Substitutions in a minibinder against a HIRAN domain-containing protein

The starting design is a 65-residue minibinder with a short N-terminal strand followed by helices, set against the strands of a HIRAN domain-containing protein from Alphaproteobacteria. All structures and binding outcomes here come from computation, and none has been measured.

Target sequence: MAGDKRFAKDRHRPDGKWVQATTMQNVVSVQHRKPEAQAFADAARKAEKKGLQYGVQLEHQPNNPHDPNAIAVYGISEKKGLFSKSVAEWHIGYLESELAAELVSDLISKNIQIAAELHSIYESDSGFLDFNIIVLAPPGHSESARRKSKQ

Starting binder: EREFSVEAFERAYRDLKAADPDGDAALRRLARYFNPDGSLDSSRPWPAFQAFRSDPSLRRALLRQ

The two are predicted to dock like this:
């Protein structure tokens, strides 16, 4: 059983000051997007070995026909060829629907920016993929601060 | 899957600067990752990509490339 280990040791946040808006969260719907999720995991392993940057980003999808609160999770990785660098992105899944609704209500609808950091990638012997992330927000918008403001 | 070369970043940046040479705060923050000639600062495309995605108009300019 692998512990709570990340295989990325130098993952990056966006520039700026951030606090944890959530505890560690599992990315959902990964199995419905398996080719992209697998491609991101493979790219992240390569990026780590080469000392390149990789991580995750969030995208609110207000026009999503199934859920206007949907927040997509993208895996993002630098790539380096012989003579070039690039950045690739993959839609690997979503935030859980109740969490997404809370973040839209508390933060996104108020023009408070959110971000995310990749906490860990797990791949089983059978090829099951699991991604854990932490949602970030500006100072003052931690999970505990938001809970207190609703009391 | 999408992939953006350094050249795509540079074209997007030049298009944005041509449309609004003084730029708003978002474009000025993006500008810190580019040299005066419009080329990407060679060290890392990661922070430039993050800056493009952080603002809808910057993101749209990159996606047009």
């Amino acid at each position: 059983m692998a512990g709570d280990k990340r295989f990325a040791k130098d993952r990056h946040r966006p520039d700026g000051k951030w606090v944890q808006a959530t505890t560690m969260q599992n990315v959902v719907s990964v199995q419905h997007r398996k080719p992209e999720a697998q491609a991101f995991a493979d790219a992240a392993r390569k990026a780590e070995k080469k000392g390149l940057q990789y991580g995750v980003q969030l995208e609110h999808q207000p026009n999503n026909p199934h859920d206007p609160n949907a927040i997509a999770v993208y895996g993002i990785s630098e790539k380096k060829g012989l003579f070039s660098k690039s950045v690739a992105e993959w839609h690997i899944g979503y935030l859980e629907s109740e969490l997404a609704a809370e973040l839209v209500s508390d933060l996104i609808s108020k023009n408070i920016q959110i971000a995310a950091e990749l906490h860990s990638i797990y791949e089983s012997d059978s090829g099951f993929l699991d991604f854990n992330i932490i949602v970030l927000a500006p100072p003052g918008h931690s999970e505990s601060a938001r809970r207190k403001s609703k009391q | 899957e999408r992939e953006f070369s350094v050249e795509a970043f540079e074209r997007a940046y030049r298009d944005l600067k041509a449309a609004d040479p003084d730029g708003d705060a978002a474009l000025r923050r993006l500008a810190r990752y580019f040299n005066p000639d419009g080329s990407l600062d060679s060290s890392r495309p990661w922070p430039a990509f993050q800056a493009f995605r952080s603002d809808p108009s910057l993101r749209r300019a990159l996606l047009r490339q």

Binder Arg2 and Phe4 pair backbone to backbone with target Glu89 and Val87. Binder Trp46 and Phe49 cover the surface around target Ile76, while binder Arg53 and Arg59 form salt bridges to target Glu59. Each mutant is compared with the baseline, the best design so far.

1. What does Glu3Lys/Pro45Tyr do? On the binder's strand, Glu3 forms a salt bridge with target Lys79 and a hydrogen bond with Ser86. Loop residue Pro45 rests against target Glu78 and Val87. Result: the mutant is predicted to bind worse. Lys3 only grazes the target, Tyr45 lies against target Lys85, and binder Val6 loses its hold on that lysine. Charge reversal beside Lys79 is a plausible cause, though this pair alone cannot assign blame.

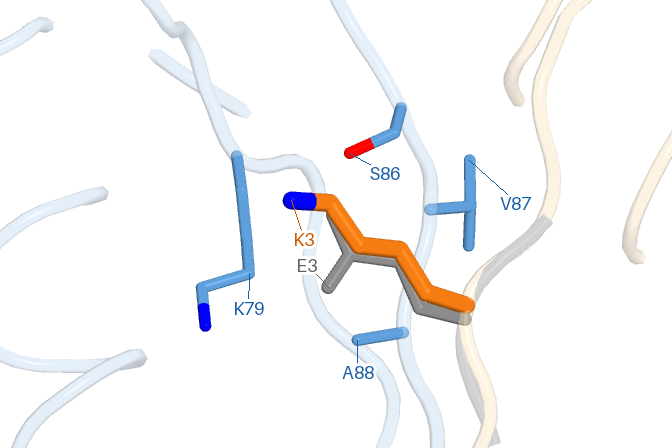
Glu3Lys, with the old side chain in gray, the new one in orange, and target Lys79, Ser86, Val87 and Ala88 in blue. Only one of the repeated predictions is pictured each time, with dashes for its possible hydrogen bonds; the description keeps to bonds found in a majority of the models.

2. How does Phe4Tyr fare? Binder Phe4 makes a backbone hydrogen bond to target Val87. Result: predicted affinity is essentially unchanged, so the baseline stays. Tyr4 keeps the pairing and adds packing and a hydrogen bond with target Glu89. The new bond may merely repay the cost of taking water away from these polar groups.

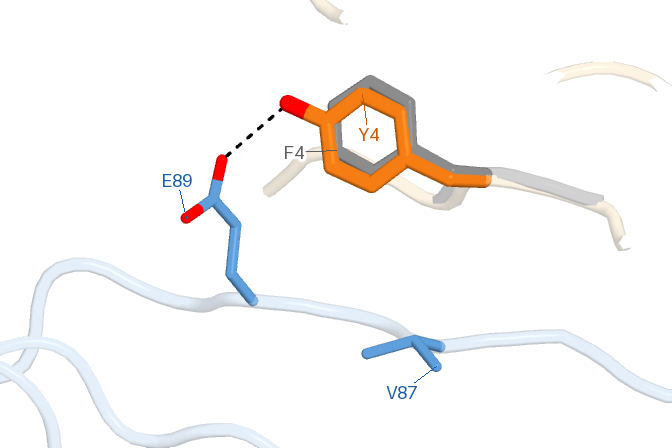
Phe4Tyr beside target Val87 and Glu89.

3. What happens with Tyr33Glu? Tyr33, in the binder's second helix, hydrogen-bonds to target Asp15. Result: predicted affinity falls sharply. The binder can no longer be placed reliably, so its new contacts are unknown. Trading an aromatic hydrogen-bond donor for a carboxylate probably sets up repulsion with the aspartate.

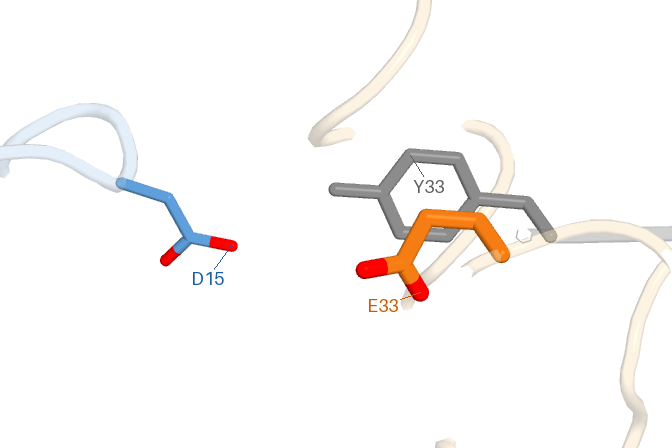
Tyr33Glu with target Asp15.

4. What about Phe4Tyr/Ser43Asp? Phe4 pairs with target Val87, and the backbone of binder loop residue Ser43 hydrogen-bonds to target Lys85. Result: the mutant is predicted to bind about as well as the baseline and is not kept. Tyr4 again reaches target Glu89, while Asp43 adds packing and a salt bridge with Lys85. An ion pair with a flexible lysine may be worth little when water competes for the charges.

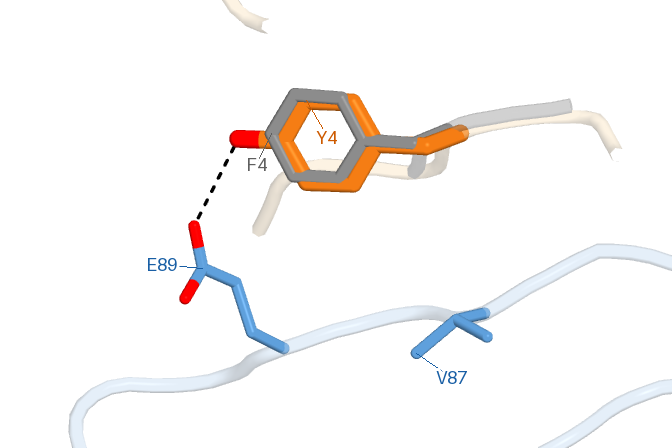
Phe4Tyr in the double mutant, with target Val87 and Glu89.

5. Does Arg2Lys change anything? On the binder's strand, Arg2 lies against target Glu89 and pairs with its backbone. Result: predicted affinity holds level, and arginine stays. Lys2 retains the backbone bond but gives up the packing, while binder Phe4 now touches Glu89. Preserving the charge and strand pairing seems sufficient here.

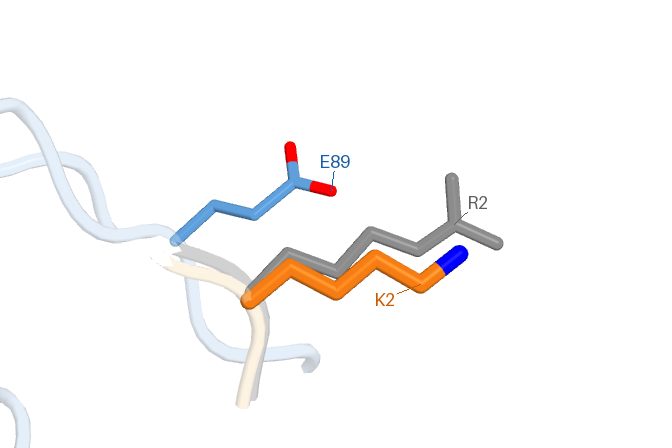
Arg2Lys next to target Glu89.

6. What follows from Phe4Ile/Ser54Tyr? Phe4 pairs with target Val87, and Ser54, in the binder's third helix, just brushes target Gln113. Result: the pair is predicted to destabilize the complex. Ile4 keeps the backbone bond, and Tyr54 meets target Pro14 and makes a backbone hydrogen bond with Gln113. However, the binder shifts: its Phe9 leaves target Val87, and its Pro45 and Trp46 lose contacts with target Glu78. These losses may outweigh the gains, and either substitution could be responsible.

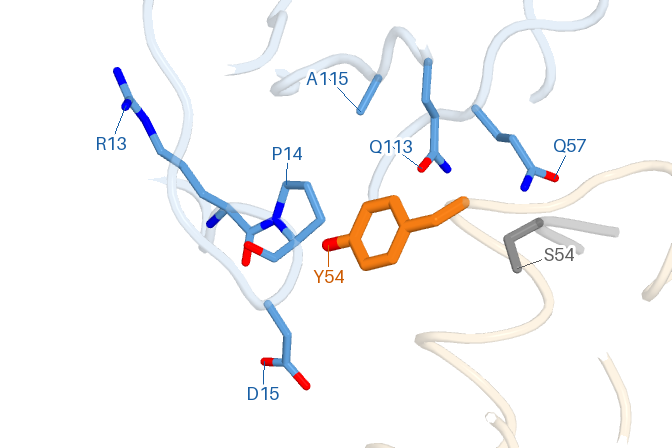
Ser54Tyr, with the old binder overlaid on the new pose, near target Pro14, Asp15 and Gln113.

7. How does Arg44Lys compare? Binder loop residue Arg44 leans on target Gln53. Result: there is no appreciable change in predicted binding, and the baseline stands. Lys44 finds no lasting partner, suggesting that the Gln53 contact contributes little or that small adjustments elsewhere make up for it.

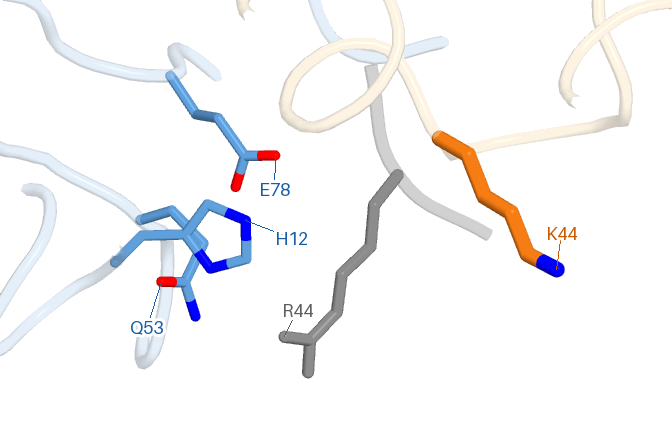
Arg44Lys with target His12, Gln53 and Glu78.

8. What does Glu3Lys do alone? Binder Glu3 bridges to target Lys79, hydrogen-bonds to Ser86 and touches Ala88. Result: predicted affinity falls. Lys3 still rests on Ser86, but the salt bridge and hydrogen bond are gone. This substitution is therefore costly even without Pro45Tyr, probably because Lys79 favors an acidic partner.

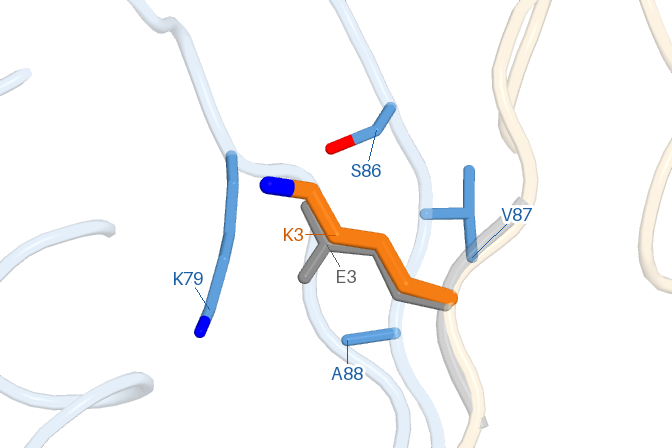
Glu3Lys alone, facing target Lys79, Ser86, Val87 and Ala88.

9. And Glu3Pro? The substitution replaces the same strand glutamate, the partner of target Lys79 and Ser86. Result: this mutant is predicted to bind far worse. No dependable binding arrangement emerges. Proline removes the charge, lacks a backbone NH and restricts backbone angles, so it likely disturbs the strand pairing on either side as well.

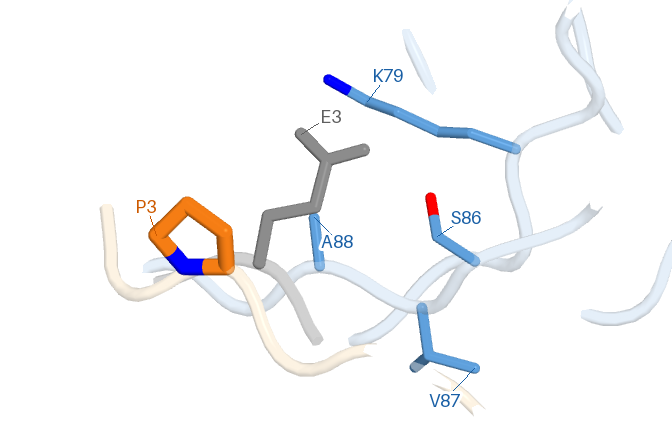
Glu3Pro with target Lys79, Ser86, Val87 and Ala88.

10. What is the effect of Glu1Leu/Phe4Arg? The binder's terminal Glu1 makes a backbone hydrogen bond with target Glu36, bridges to Lys79, and both touches and hydrogen-bonds to Trp90. Binder Phe4 pairs with target Val87. Result: the substitutions are predicted to destabilize the complex. Leu1 keeps only the packing against Trp90, while Arg4 preserves the backbone pairing. The cost could come from the lost polar contacts, the missing aromatic ring, or both.

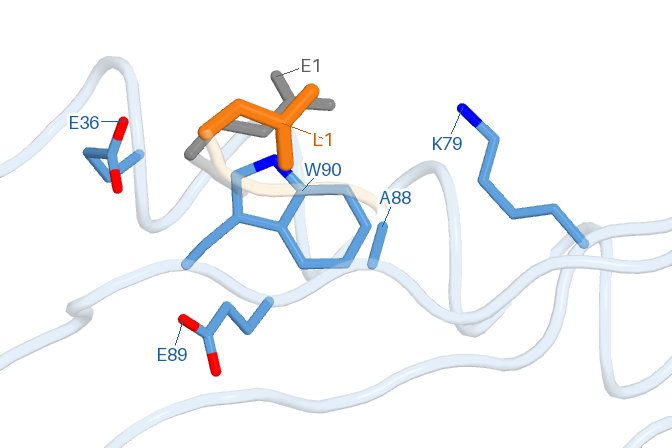
Glu1Leu among target residues including Glu36, Lys79 and Trp90.

11. How does Glu1Lys fare? Binder Glu1 again starts in contact with target Glu36, Lys79 and Trp90. Result: predicted affinity stays about the same, and glutamate is retained. Lys1 keeps the Glu36 backbone bond and Trp90 packing without the salt bridge. Negative charge thus appears less important at binder position 1 than at position 3.

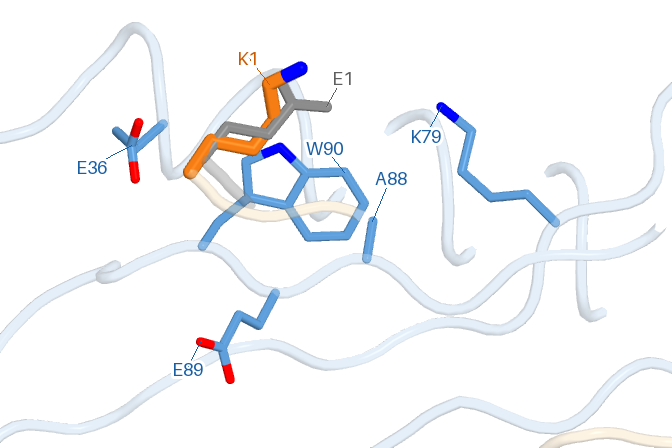
Glu1Lys near target Glu36, Lys79 and Trp90.

12. What does Leu63Arg do? Leu63, in the binder's fourth helix, has no persistent contact with the target. Result: predicted affinity rises, and this mutant becomes the baseline. Arg63 forms salt bridges with target Glu59 and Glu89, and binder Arg44 gains one with target Glu78, although binder Val6 lets go of target Lys85. A long, positive side chain likely suits this acidic patch in a way leucine cannot.

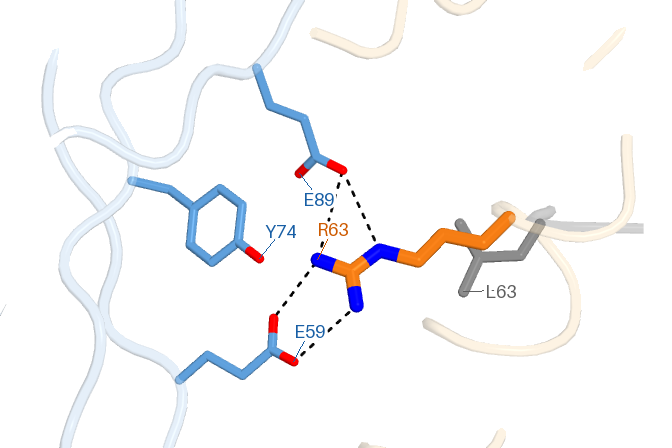
Leu63Arg with target Glu59, Tyr74 and Glu89.

13. What happens with Phe9Trp? Phe9, in the binder's first helix, sits against target Val87. Result: the mutant is predicted to bind much worse. Trp9 still touches Val87, but salt bridges from binder Glu3 and Arg44 to target Lys79 and Glu78 disappear. The larger ring may crowd its surroundings, though the contacts do not fully explain so large a drop.

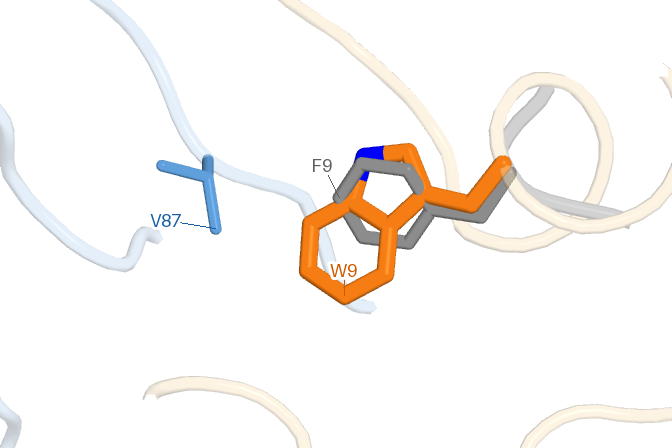
Phe9Trp beside target Val87.

14. What about Arg2His/Arg32Leu? Arg2 pairs with the backbone of target Glu89, while Arg32, in the binder's second helix, has no regular target partner. Result: the pair is predicted to stabilize the complex and joins Leu63Arg in the baseline. His2 keeps the pairing and adds a hydrogen bond and packing with Glu89. The binder shifts, bringing its Phe49 against target Gln53, Tyr54 and Ser77 and giving up the Arg44 salt bridge. The new seating may explain the gain, but neither substitution can be credited alone.

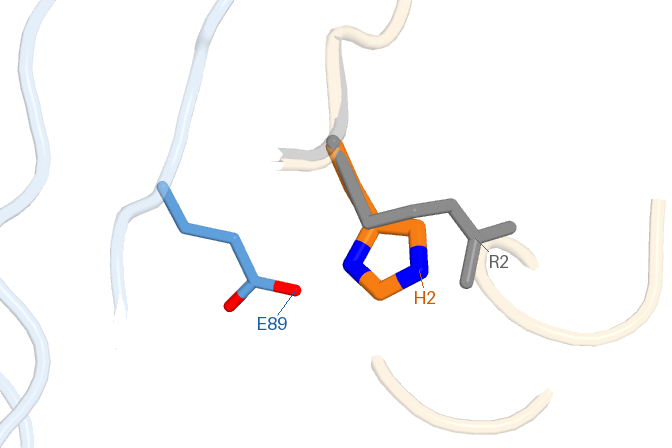
Arg2His beside target Glu89.

15. Does Ala26Pro make a difference? Ala26, also in the binder's second helix, makes no sustained target contact. Result: the mutant is predicted to bind better and is carried forward. Pro26 does not engage the target either, but binder Glu1 regains a backbone hydrogen bond with target Glu36 that was lost in the shift. Proline may stiffen the binder in a favorable shape, although the contacts offer little explanation.

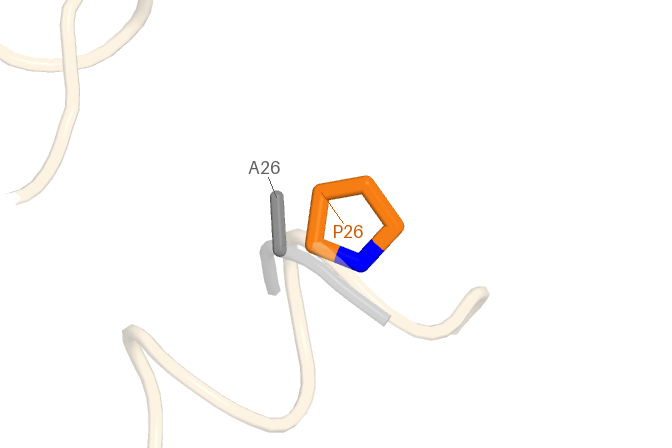
Ala26Pro, with no target residue near enough to draw.

16. How does Phe52Leu compare? In the current baseline, Phe52 of the binder's third helix covers target Ile76, Val87 and Glu89. Result: predicted affinity falls steeply. Leu52 loses that packing and makes only a backbone hydrogen bond with target Gln57. Binder Trp46, Gln50 and Arg53 also lose contacts with target His12, Arg13 and Asp10, respectively. The broad ring probably fills this patch and positions its neighbors better than leucine does.

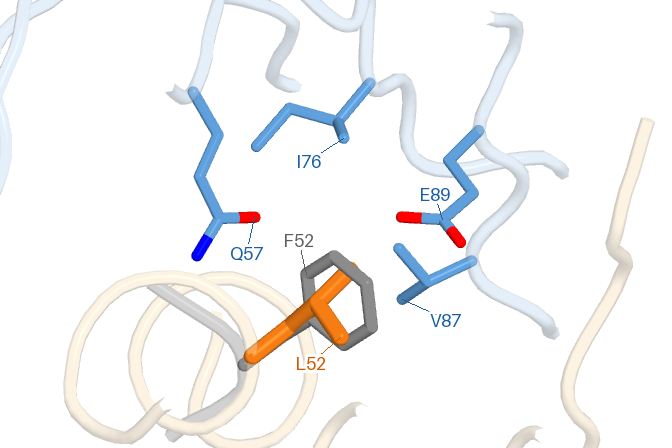
Phe52Leu with target Gln57, Ile76, Val87 and Glu89.

The best design overall is Arg2His/Ala26Pro/Arg32Leu/Leu63Arg. It is predicted to bind far better than the starting design, and its interface is modelled with confidence.

Final binder: EHEFSVEAFERAYRDLKAADPDGDAPLRRLALYFNPDGSLDSSRPWPAFQAFRSDPSLRRALRRQ

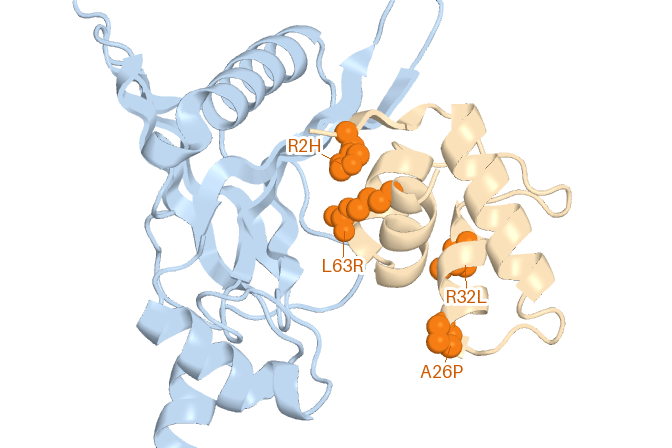
The final complex, with the target pale blue, the binder pale orange and side chains that differ from the start as orange spheres.

What does this target want from a binder? The predictions favor a short strand whose positions 2 and 4 pair with the backbone of target Glu89 and Val87, with an acidic residue at binder position 3 facing target Lys79. They favor phenylalanine at binder positions 9 and 52 over target Val87, tyrosine at 33 hydrogen-bonding to target Asp15, and arginine at 63 reaching target Glu59 and Glu89. Binder Pro26 is also favored, as are His2 and Leu32 together. In the final model, binder Trp46 and Phe49 supply aromatic packing, and Gln50 and Arg53 make polar contacts with the target loop spanning Asp10 to Asp15, though these binder positions are untested.

The predictions argue against lysine or proline at binder position 3, glutamate at 33, the bulkier tryptophan at 9 and the smaller leucine at 52. Extra polar contacts, such as those from binder Tyr4 and Asp43, do not necessarily raise predicted affinity.